Engineer: The target is a DUF4136 domain-containing protein from a Flavobacteriales bacterium.

Target sequence: MNTQRAIWIIALAALGWSACESDDVLIDPGFDYFPVERGRYVDYEVDSIYHDVPSGIQDTFHFYVRELIDTTYFDAESRPTNRIERYYKEELADDWTIRDVWVANRTNSTGEKVEENVRFVKMVFPVEPDVMWDGNAQNTMDTWDYSYDDLFNPKTIGDTTYASTVTIIQRDVENLIQSEQAREIYAQGVGMVYKELDTLKFTLENGISELETGVELQMTAIATGVLE

Starting minibinder: MSEEEEIEEIRELLEEVAEKIIQLRRKRLGMPPRKFERPRVEFSEGGVEEALEEFFRALGIPSEGFSLEDWIEALREAAREYEEELSR

Folding the sequences together gives this model.
């Protein structure tokens, strides 16, 4: 009889059952929005417009980019580092040609990407509402306050609906002489699926704010997967 | 009305006119309408008069000899004119 009550006491120590049933202790930091596994790739359709209105220039560019994590290694500071091969083609039917090599580092606290020798803090972990950070904290550019928006919602990008996405607002400036909008959307298990970067300068003359110079850039994921 | 109250009214009107100019710019560029936080106007060490002179110069509107009251009325008129243009 005392053995059955000792078993009940041990079973009442099944606070583990209550902890397991209500256990959201397994906090998902959101690492899967910034995947770094070897062989993972995303293909983008890229559209860009360059403006130089005083010169009568409006150049439109349309091309394709593949970003492929082709290997992982340890850098000179013994950080786990993910090498990103960037491929280019002008037409969808063309062969890929290697264009550049970038780097990504994911830690328990950040997802960072080195683009053309500039290190951006793309994400901070855990992914939570109302978080703000300086995307330029690891480079010499002016502070840009990144923040999360529209977390954990499905989004249709191109022809694909991604079940869970996070949006990162990177810049939102609108005044009489400039319009700067930048955002990136990351899909769980995929990485970046959308990028918008608009940098426009305006003049105010005779009460009219008119475009002077600038760049509009959009990248839209069109294929994703894992090679090997 | 105190000078401090007039300066604050001027600030609010400058921000309103600037927002309308930006919205007209967006409309003419074919950009979708959106709400955005108005740029906050800061007066430099030279004060409100210098800022207004520069602003009206950019508008192409002469403003020599304006008092604070004259500035308020001119900004109200500018806001009305831009609102009318946005409605076209």

Analyst: All structures and effects on binding here are predictions, not measurements.

Engineer: Does the binder do better or worse with Ile21Thr+Ala58Asn+Tyr82His?

Analyst: Far worse, by prediction. Thr21 still meets target Leu176, but Asn58 loses the backbone hydrogen bonds to target Asn206 and Gly207, and His82 loses tyrosine's bond to Gly207. Loosening that loop probably hurts. The starting design remains the baseline.

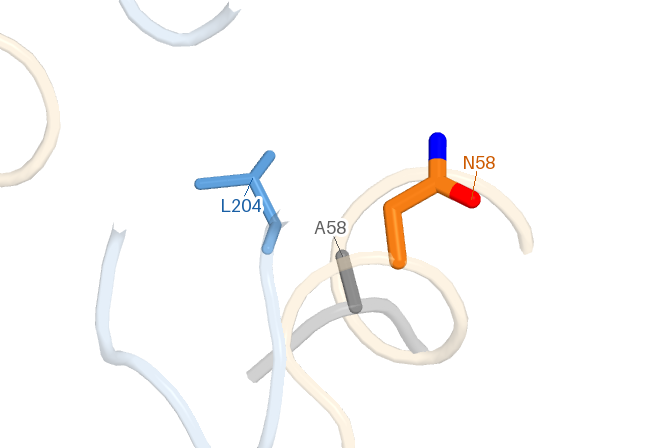
Ala58Asn near target Leu204, with the old side chain gray, the new one orange and the target blue. These views use one predicted model apiece and draw its polar contacts as dashes; the discussion ignores those that don't recur across predictions.

Engineer: Is binding gained or reduced with Ile21Val+Arg28Lys+Leu29Ala?

Analyst: Predicted binding is reduced. Val21 keeps target Leu176 and Lys28 settles against target Ile208, but Ala29 seems too short for target Phe202. Binder Arg26 and Phe36 also release target Glu174.

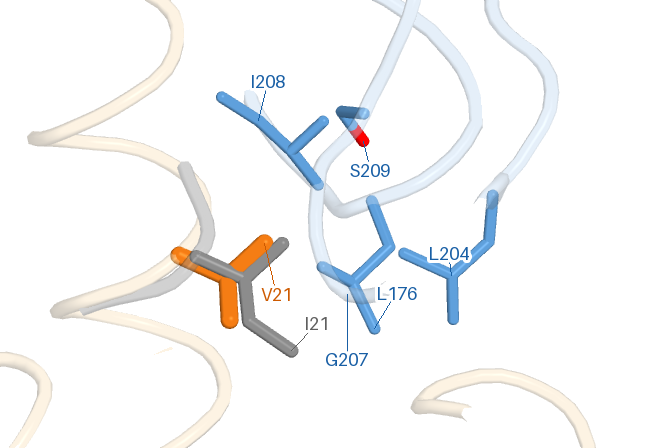
Ile21Val among target Leu176, Leu204 and Ser209.

Engineer: Does Glu6Leu+Arg28Ala+Phe36Leu favor or disfavor binding?

Analyst: Neither, as modelled, so the baseline stays. Binder position 6 has no stable target contact, Arg28 only grazed target Ile208, and Leu36's lighter touch on target Glu174 appears tolerable.

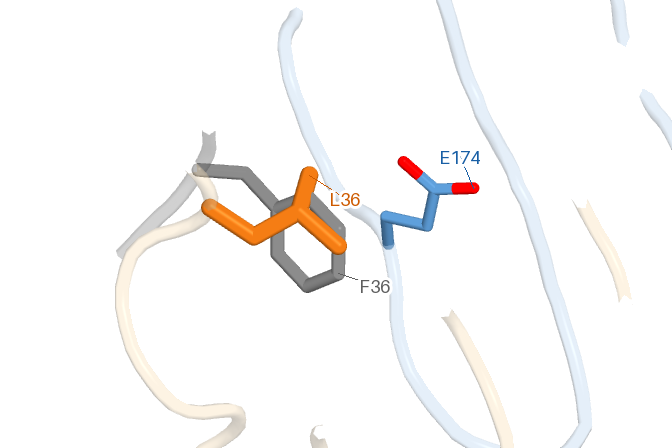
Phe36Leu beside target Glu174.

Engineer: Would Ile22Phe+Phe55Tyr+Ala58Lys bind better or worse?

Analyst: Much worse, the prediction says. Phe22 keeps isoleucine's partners and Tyr55 loses only a faint contact with target Leu176, but Lys58 forfeits the backbone bonds to target Asn206 and Gly207. Binder Ala18 also leaves Leu176, and two salt bridges to target Glu174 break.

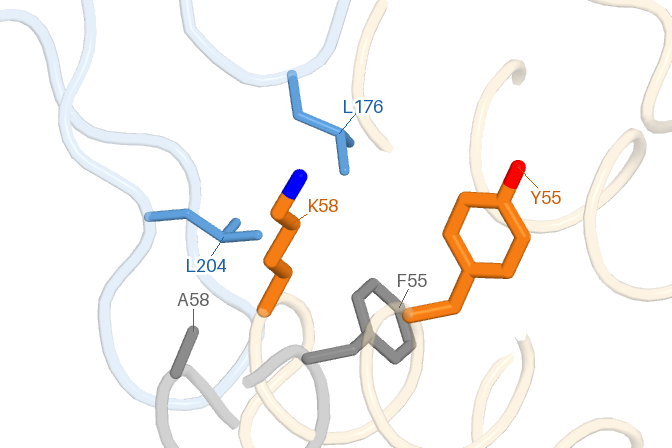
Ala58Lys+Phe55Tyr with target Leu176 and Leu204.

Engineer: Is binding gained or reduced with Leu14Met+Val17Ile+Arg34Lys?

Analyst: A gain is predicted, and this becomes the baseline. Lys34 keeps the salt bridge to target Asp172 and trades the one to Glu174 for a hydrogen bond to target Gln181. Met14 and Ile17 make no lasting target contact but might adjust helix packing. Binder Ile21 and Arg28 now reach target Ser209, and binder Leu59 bonds backbone to backbone with target Gly207.

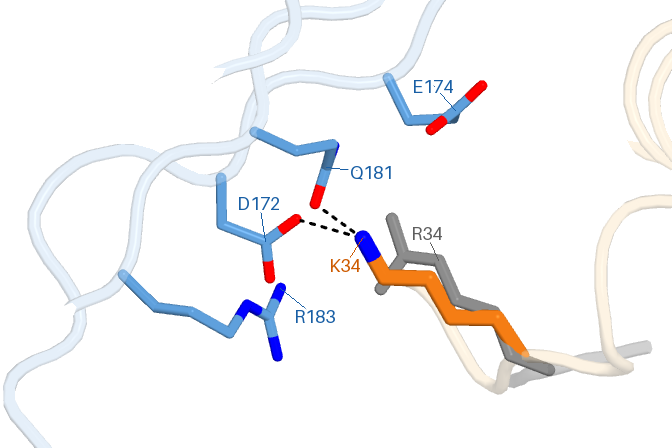
Arg34Lys near target Asp172, Glu174 and Gln181.

Engineer: Does Ala18Ser+Arg40Tyr+Asp70Glu favor or disfavor binding?

Analyst: It is expected to do neither, and isn't kept. Ser18 rests on target Leu176 as alanine did, and binder positions 40 and 70 stay unengaged. Binder Ile21 slips off target Ser209 without evident cost.

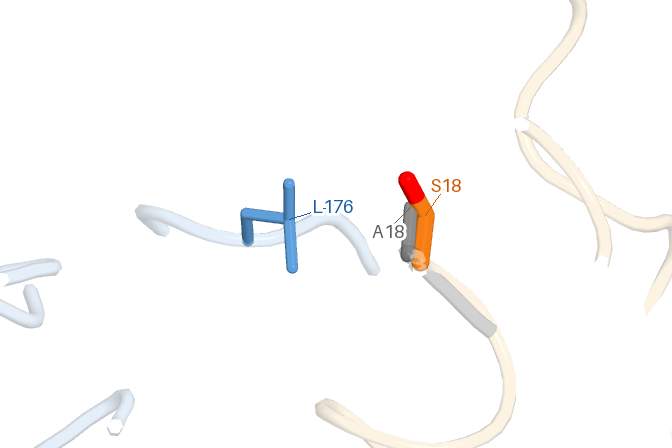
Ala18Ser beside target Leu176.

Engineer: Is Ala18Gly+Ile21Leu+Met31Ala better or worse than the baseline?

Analyst: Far worse, as computed. Gly18 hardly reaches target Leu176, Leu21 loses target Ser209, and Ala31 gives up a glancing contact with target Leu200. Thinner packing may be responsible, and glycine could also destabilize the first helix.

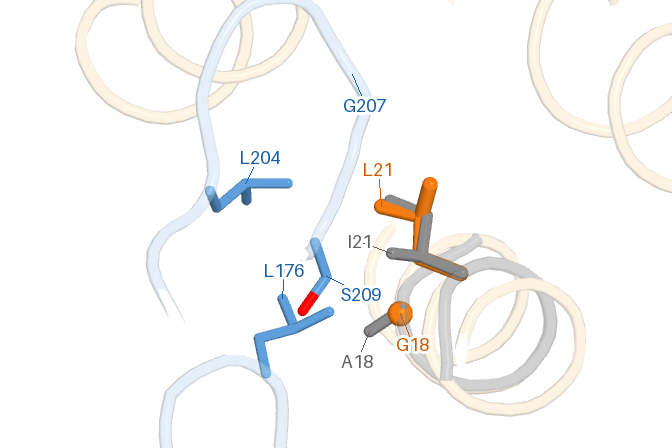
Ile21Leu+Ala18Gly near target Leu176 and Ser209.

Engineer: Is binding gained or reduced with Ala18Ser+Met31Arg+Arg38His?

Analyst: Gained, in the prediction, and all three substitutions join the baseline. In the binder's loop, Met31 merely brushed target Leu200, whereas Arg31 forms salt bridges with target Asp198 and Glu216. That charge pairing is the likeliest cause, though it isn't isolated: Ser18 keeps alanine's contact, and His38 has no steady target partner.

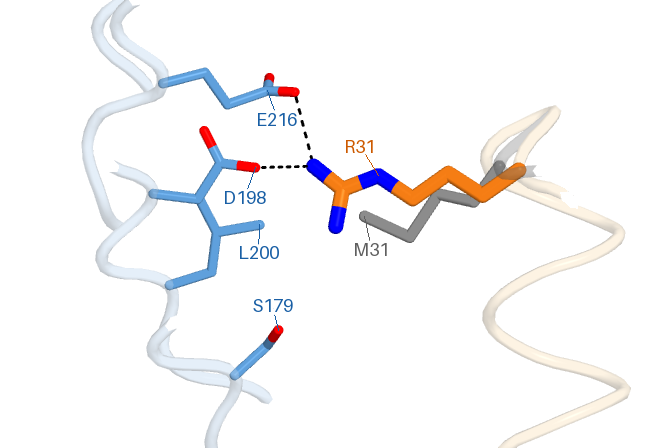
Met31Arg with target Asp198, Leu200 and Glu216.

Engineer: Does Ile21Trp+Arg31Asn+Leu59Ser favor or disfavor binding?

Analyst: It strongly disfavors predicted binding. No reliable bound arrangement emerges, so the new contacts are unknown. Tryptophan may crowd isoleucine's place against target Leu176 and Ser209, and neutral Asn31 cannot replace arginine's salt bridges.

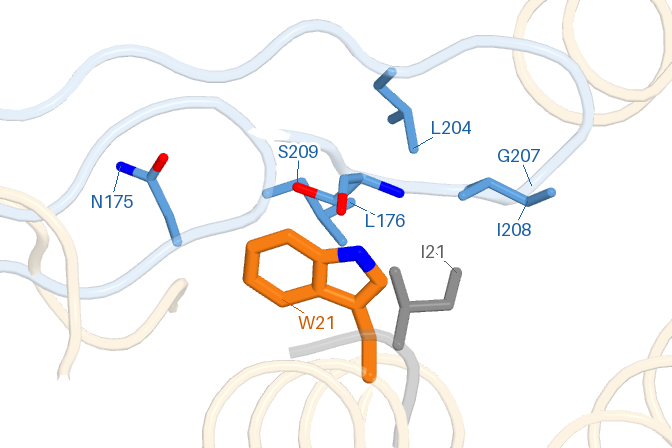
Ile21Trp, overlaid on the baseline pose, near target Leu176 and Ser209.

Engineer: Would Arg31Met+Ala58Val+Leu59Ala bind better or worse?

Analyst: Worse, with a large predicted drop. Met31 loses both salt bridges, and Ala59 loses the backbone bond to target Gly207. Val58 retains alanine's contacts, though its branched side chain may suit the second helix poorly.

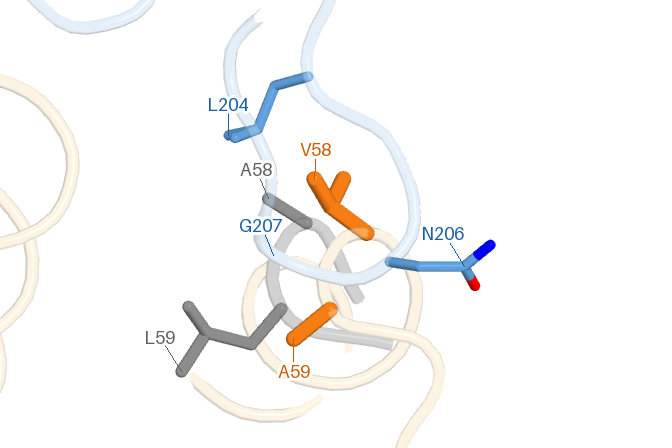
Ala58Val+Leu59Ala beside target Leu204, Asn206 and Gly207.

Engineer: Is binding gained or reduced with Arg28Ala+Arg31Lys+Phe66Met?

Analyst: Modelled binding is about unchanged, and the baseline stands. Lys31 still pairs with target Asp198 and Glu216, suggesting either positive side chain serves. Ala28 drops a seemingly dispensable bond to target Ser209, and binder position 66 stays off the interface.

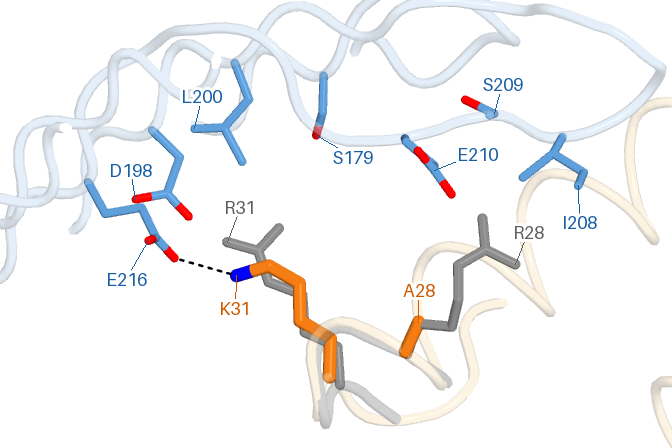
Arg31Lys+Arg28Ala with target Asp198, Ser209 and Glu216.

Engineer: Does Arg25Gln+Ala58Gln+Leu59Ala favor or disfavor binding?

Analyst: It is predicted to disfavor it heavily, and the binder cannot be placed with confidence. In the baseline, Arg25 forms a salt bridge with target Glu174, hydrogen-bonds to target Asn175, Leu176 and Ser209, and lies against target Phe202. Shorter, uncharged glutamine is unlikely to do all that, and the other substitutions may disturb the backbone bonds to target Gly207.

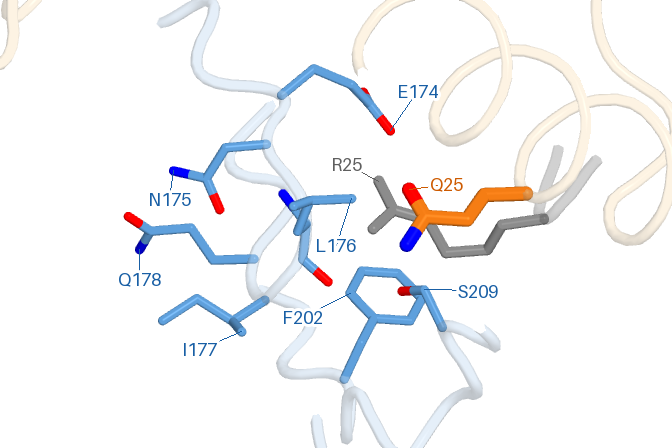
Arg25Gln, overlaid on the baseline pose, among target Glu174, Phe202 and Ser209.

Engineer: Is Lys34Tyr+Phe36Gln+Tyr82Ala better or worse than the baseline?

Analyst: Worse, by prediction. Tyr34 replaces the salt bridge to target Asp172 with a hydrogen bond, Gln36 comes off target Glu174, and Ala82 loses target Gly207. Any of these could contribute.

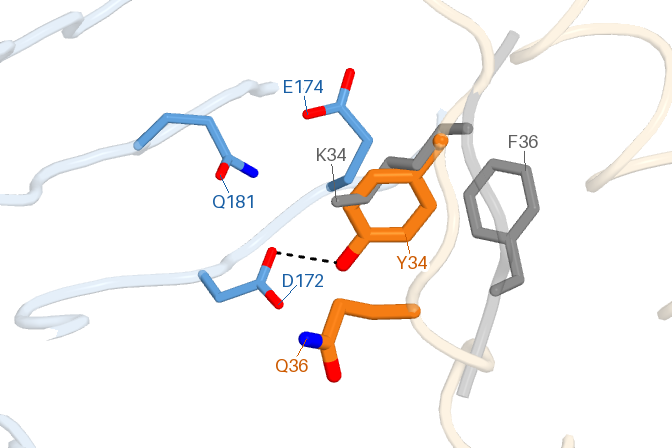
Lys34Tyr+Phe36Gln near target Asp172, Glu174 and Gln181.

Engineer: Is binding gained or reduced with Ile22His+Arg25Tyr+Arg28His?

Analyst: Computed binding is sharply reduced, with no trustworthy pose to inspect. This round removes two arginines and the isoleucine lying along target Glu174 to Leu176. Tyrosine probably cannot rebuild binder Arg25's network.

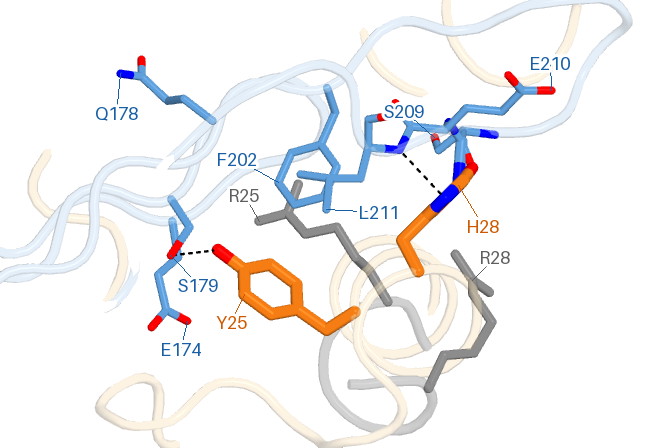
Arg25Tyr+Arg28His with target Glu174, Phe202 and Ser209.

Engineer: Does Ser18Ala+Ile21Leu+Val48Ser favor or disfavor binding?

Analyst: It greatly disfavors modelled binding, which the contacts don't really explain. Ala18 keeps target Leu176, while Leu21 swaps target Ser209 for Leu204. Leucine's shape may fit poorly, or Ser48, off the interface, may weaken the binder's fold.

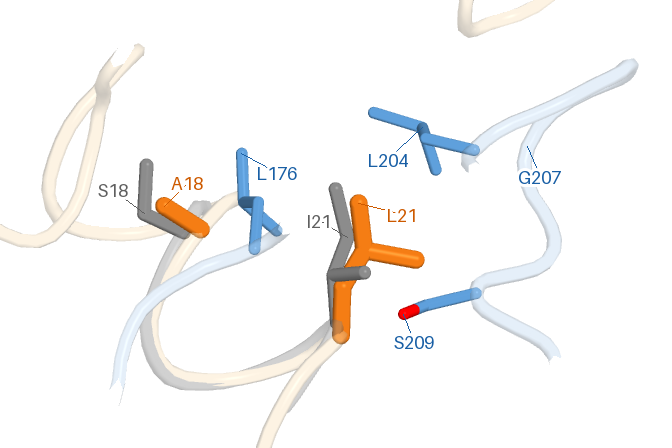
Ile21Leu+Ser18Ala near target Leu176, Leu204 and Ser209.

Engineer: Would Ser18Ile+Ala58Tyr+Tyr82Ala bind better or worse?

Analyst: Far worse is the prediction, and the pose is uncertain. Binder Ser18 and Ala58 sit against target Leu176 and Leu204 respectively, where bulkier replacements may not fit. Ala82 also lacks tyrosine's reach toward target Gly207.

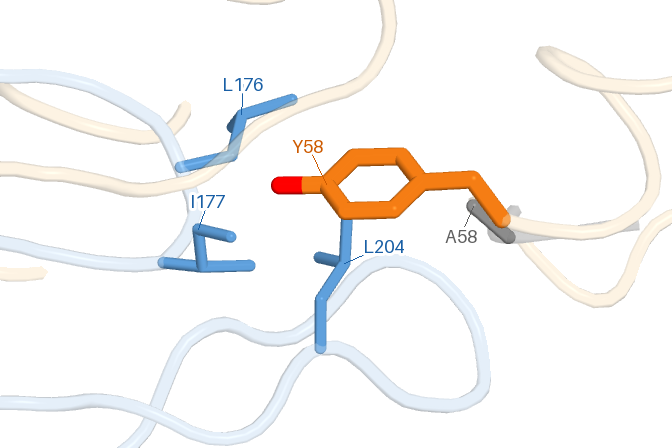
Ala58Tyr, overlaid on the baseline pose, near target Leu176, Ile177 and Leu204.

Engineer: Is binding gained or reduced with Ile22Val+Lys34Ala+Phe36Tyr?

Analyst: Reduced, as modelled. Val22 keeps isoleucine's partners and Tyr36 adds target Asn175, but Ala34 loses target Asp172 and Glu174. The missing salt bridge to Asp172 is a plausible cause.

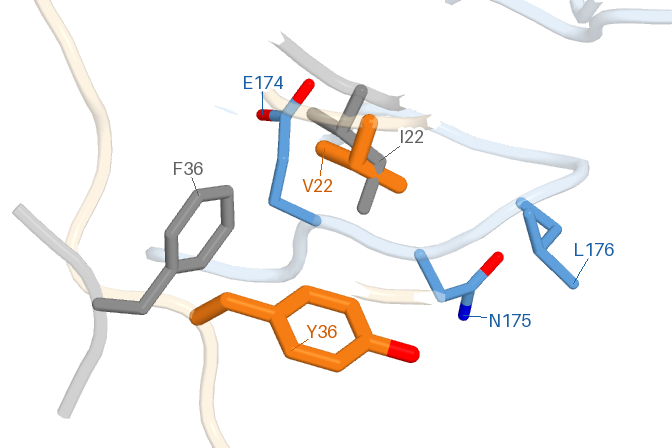
Ile22Val+Phe36Tyr beside target Glu174, Asn175 and Leu176.

Engineer: Does Arg28Lys+Leu29Val+Arg31Ser favor or disfavor binding?

Analyst: It disfavors predicted binding. Lys28 trades target Ser209 for a salt bridge with Glu210, apparently too little to offset Val29 leaving target Phe202 and Ser31 losing both acidic partners. Binder Lys34 also loses target Asp172 and sits near the like charge of target Arg183.

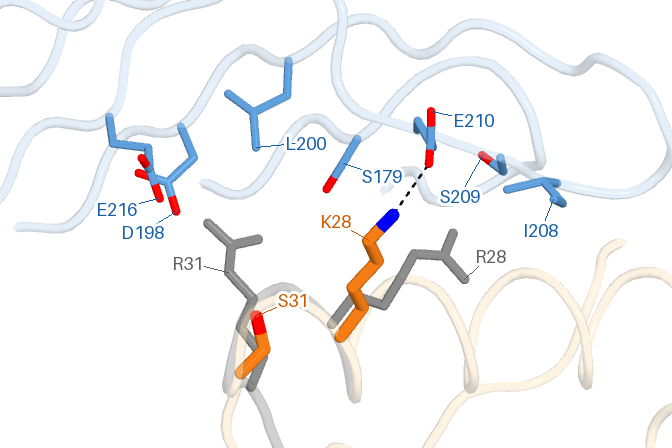
Arg28Lys+Arg31Ser with target Asp198, Glu210 and Glu216.

Engineer: Which design comes out best overall?

Analyst: The one carrying Leu14Met+Val17Ile+Arg34Lys and Ala18Ser+Met31Arg+Arg38His. It is predicted to bind far better than the start, with a confidently modelled interface.

Final sequence: MSEEEEIEEIRELMEEISEKIIQLRRKRLGRPPKKFEHPRVEFSEGGVEEALEEFFRALGIPSEGFSLEDWIEALREAAREYEEELSR

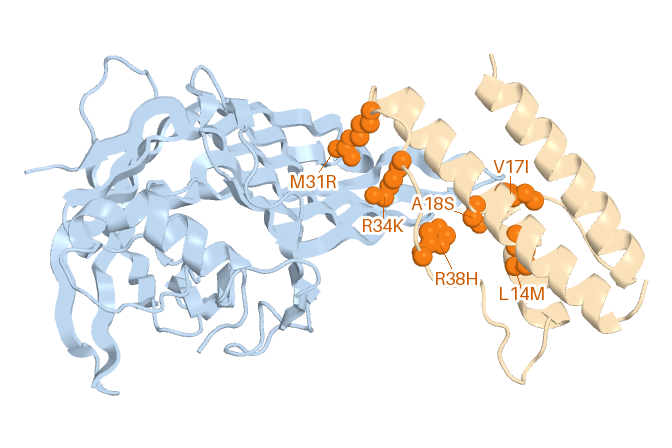
The final complex, with the target pale blue, the binder pale orange and side chains that differ from the start as orange spheres.

Engineer: What does this target want from a binder?

Analyst: The predictions favor positive side chains facing its acidic strands: binder Arg25 and Arg26 at target Glu174, binder Lys34 at target Asp172, and arginine or lysine at binder position 31 for target Asp198 and Glu216.

They also favor snug packing. Target Leu176 takes the binder's Ile21, Ile22 and an alanine or serine at 18, while target Phe202 takes binder Leu29. The binder's Ala58, Leu59 and Tyr82 hold the target loop around Gly207 through hydrogen bonds to its backbone.

Since the substitutions come in groups, individual blame is inferred. Still, the predictions argue against replacing binder Arg25, enlarging Ala58, changing Ile21, shortening Leu29, Leu59 or Tyr82, or removing the positive charge at 31 or 34.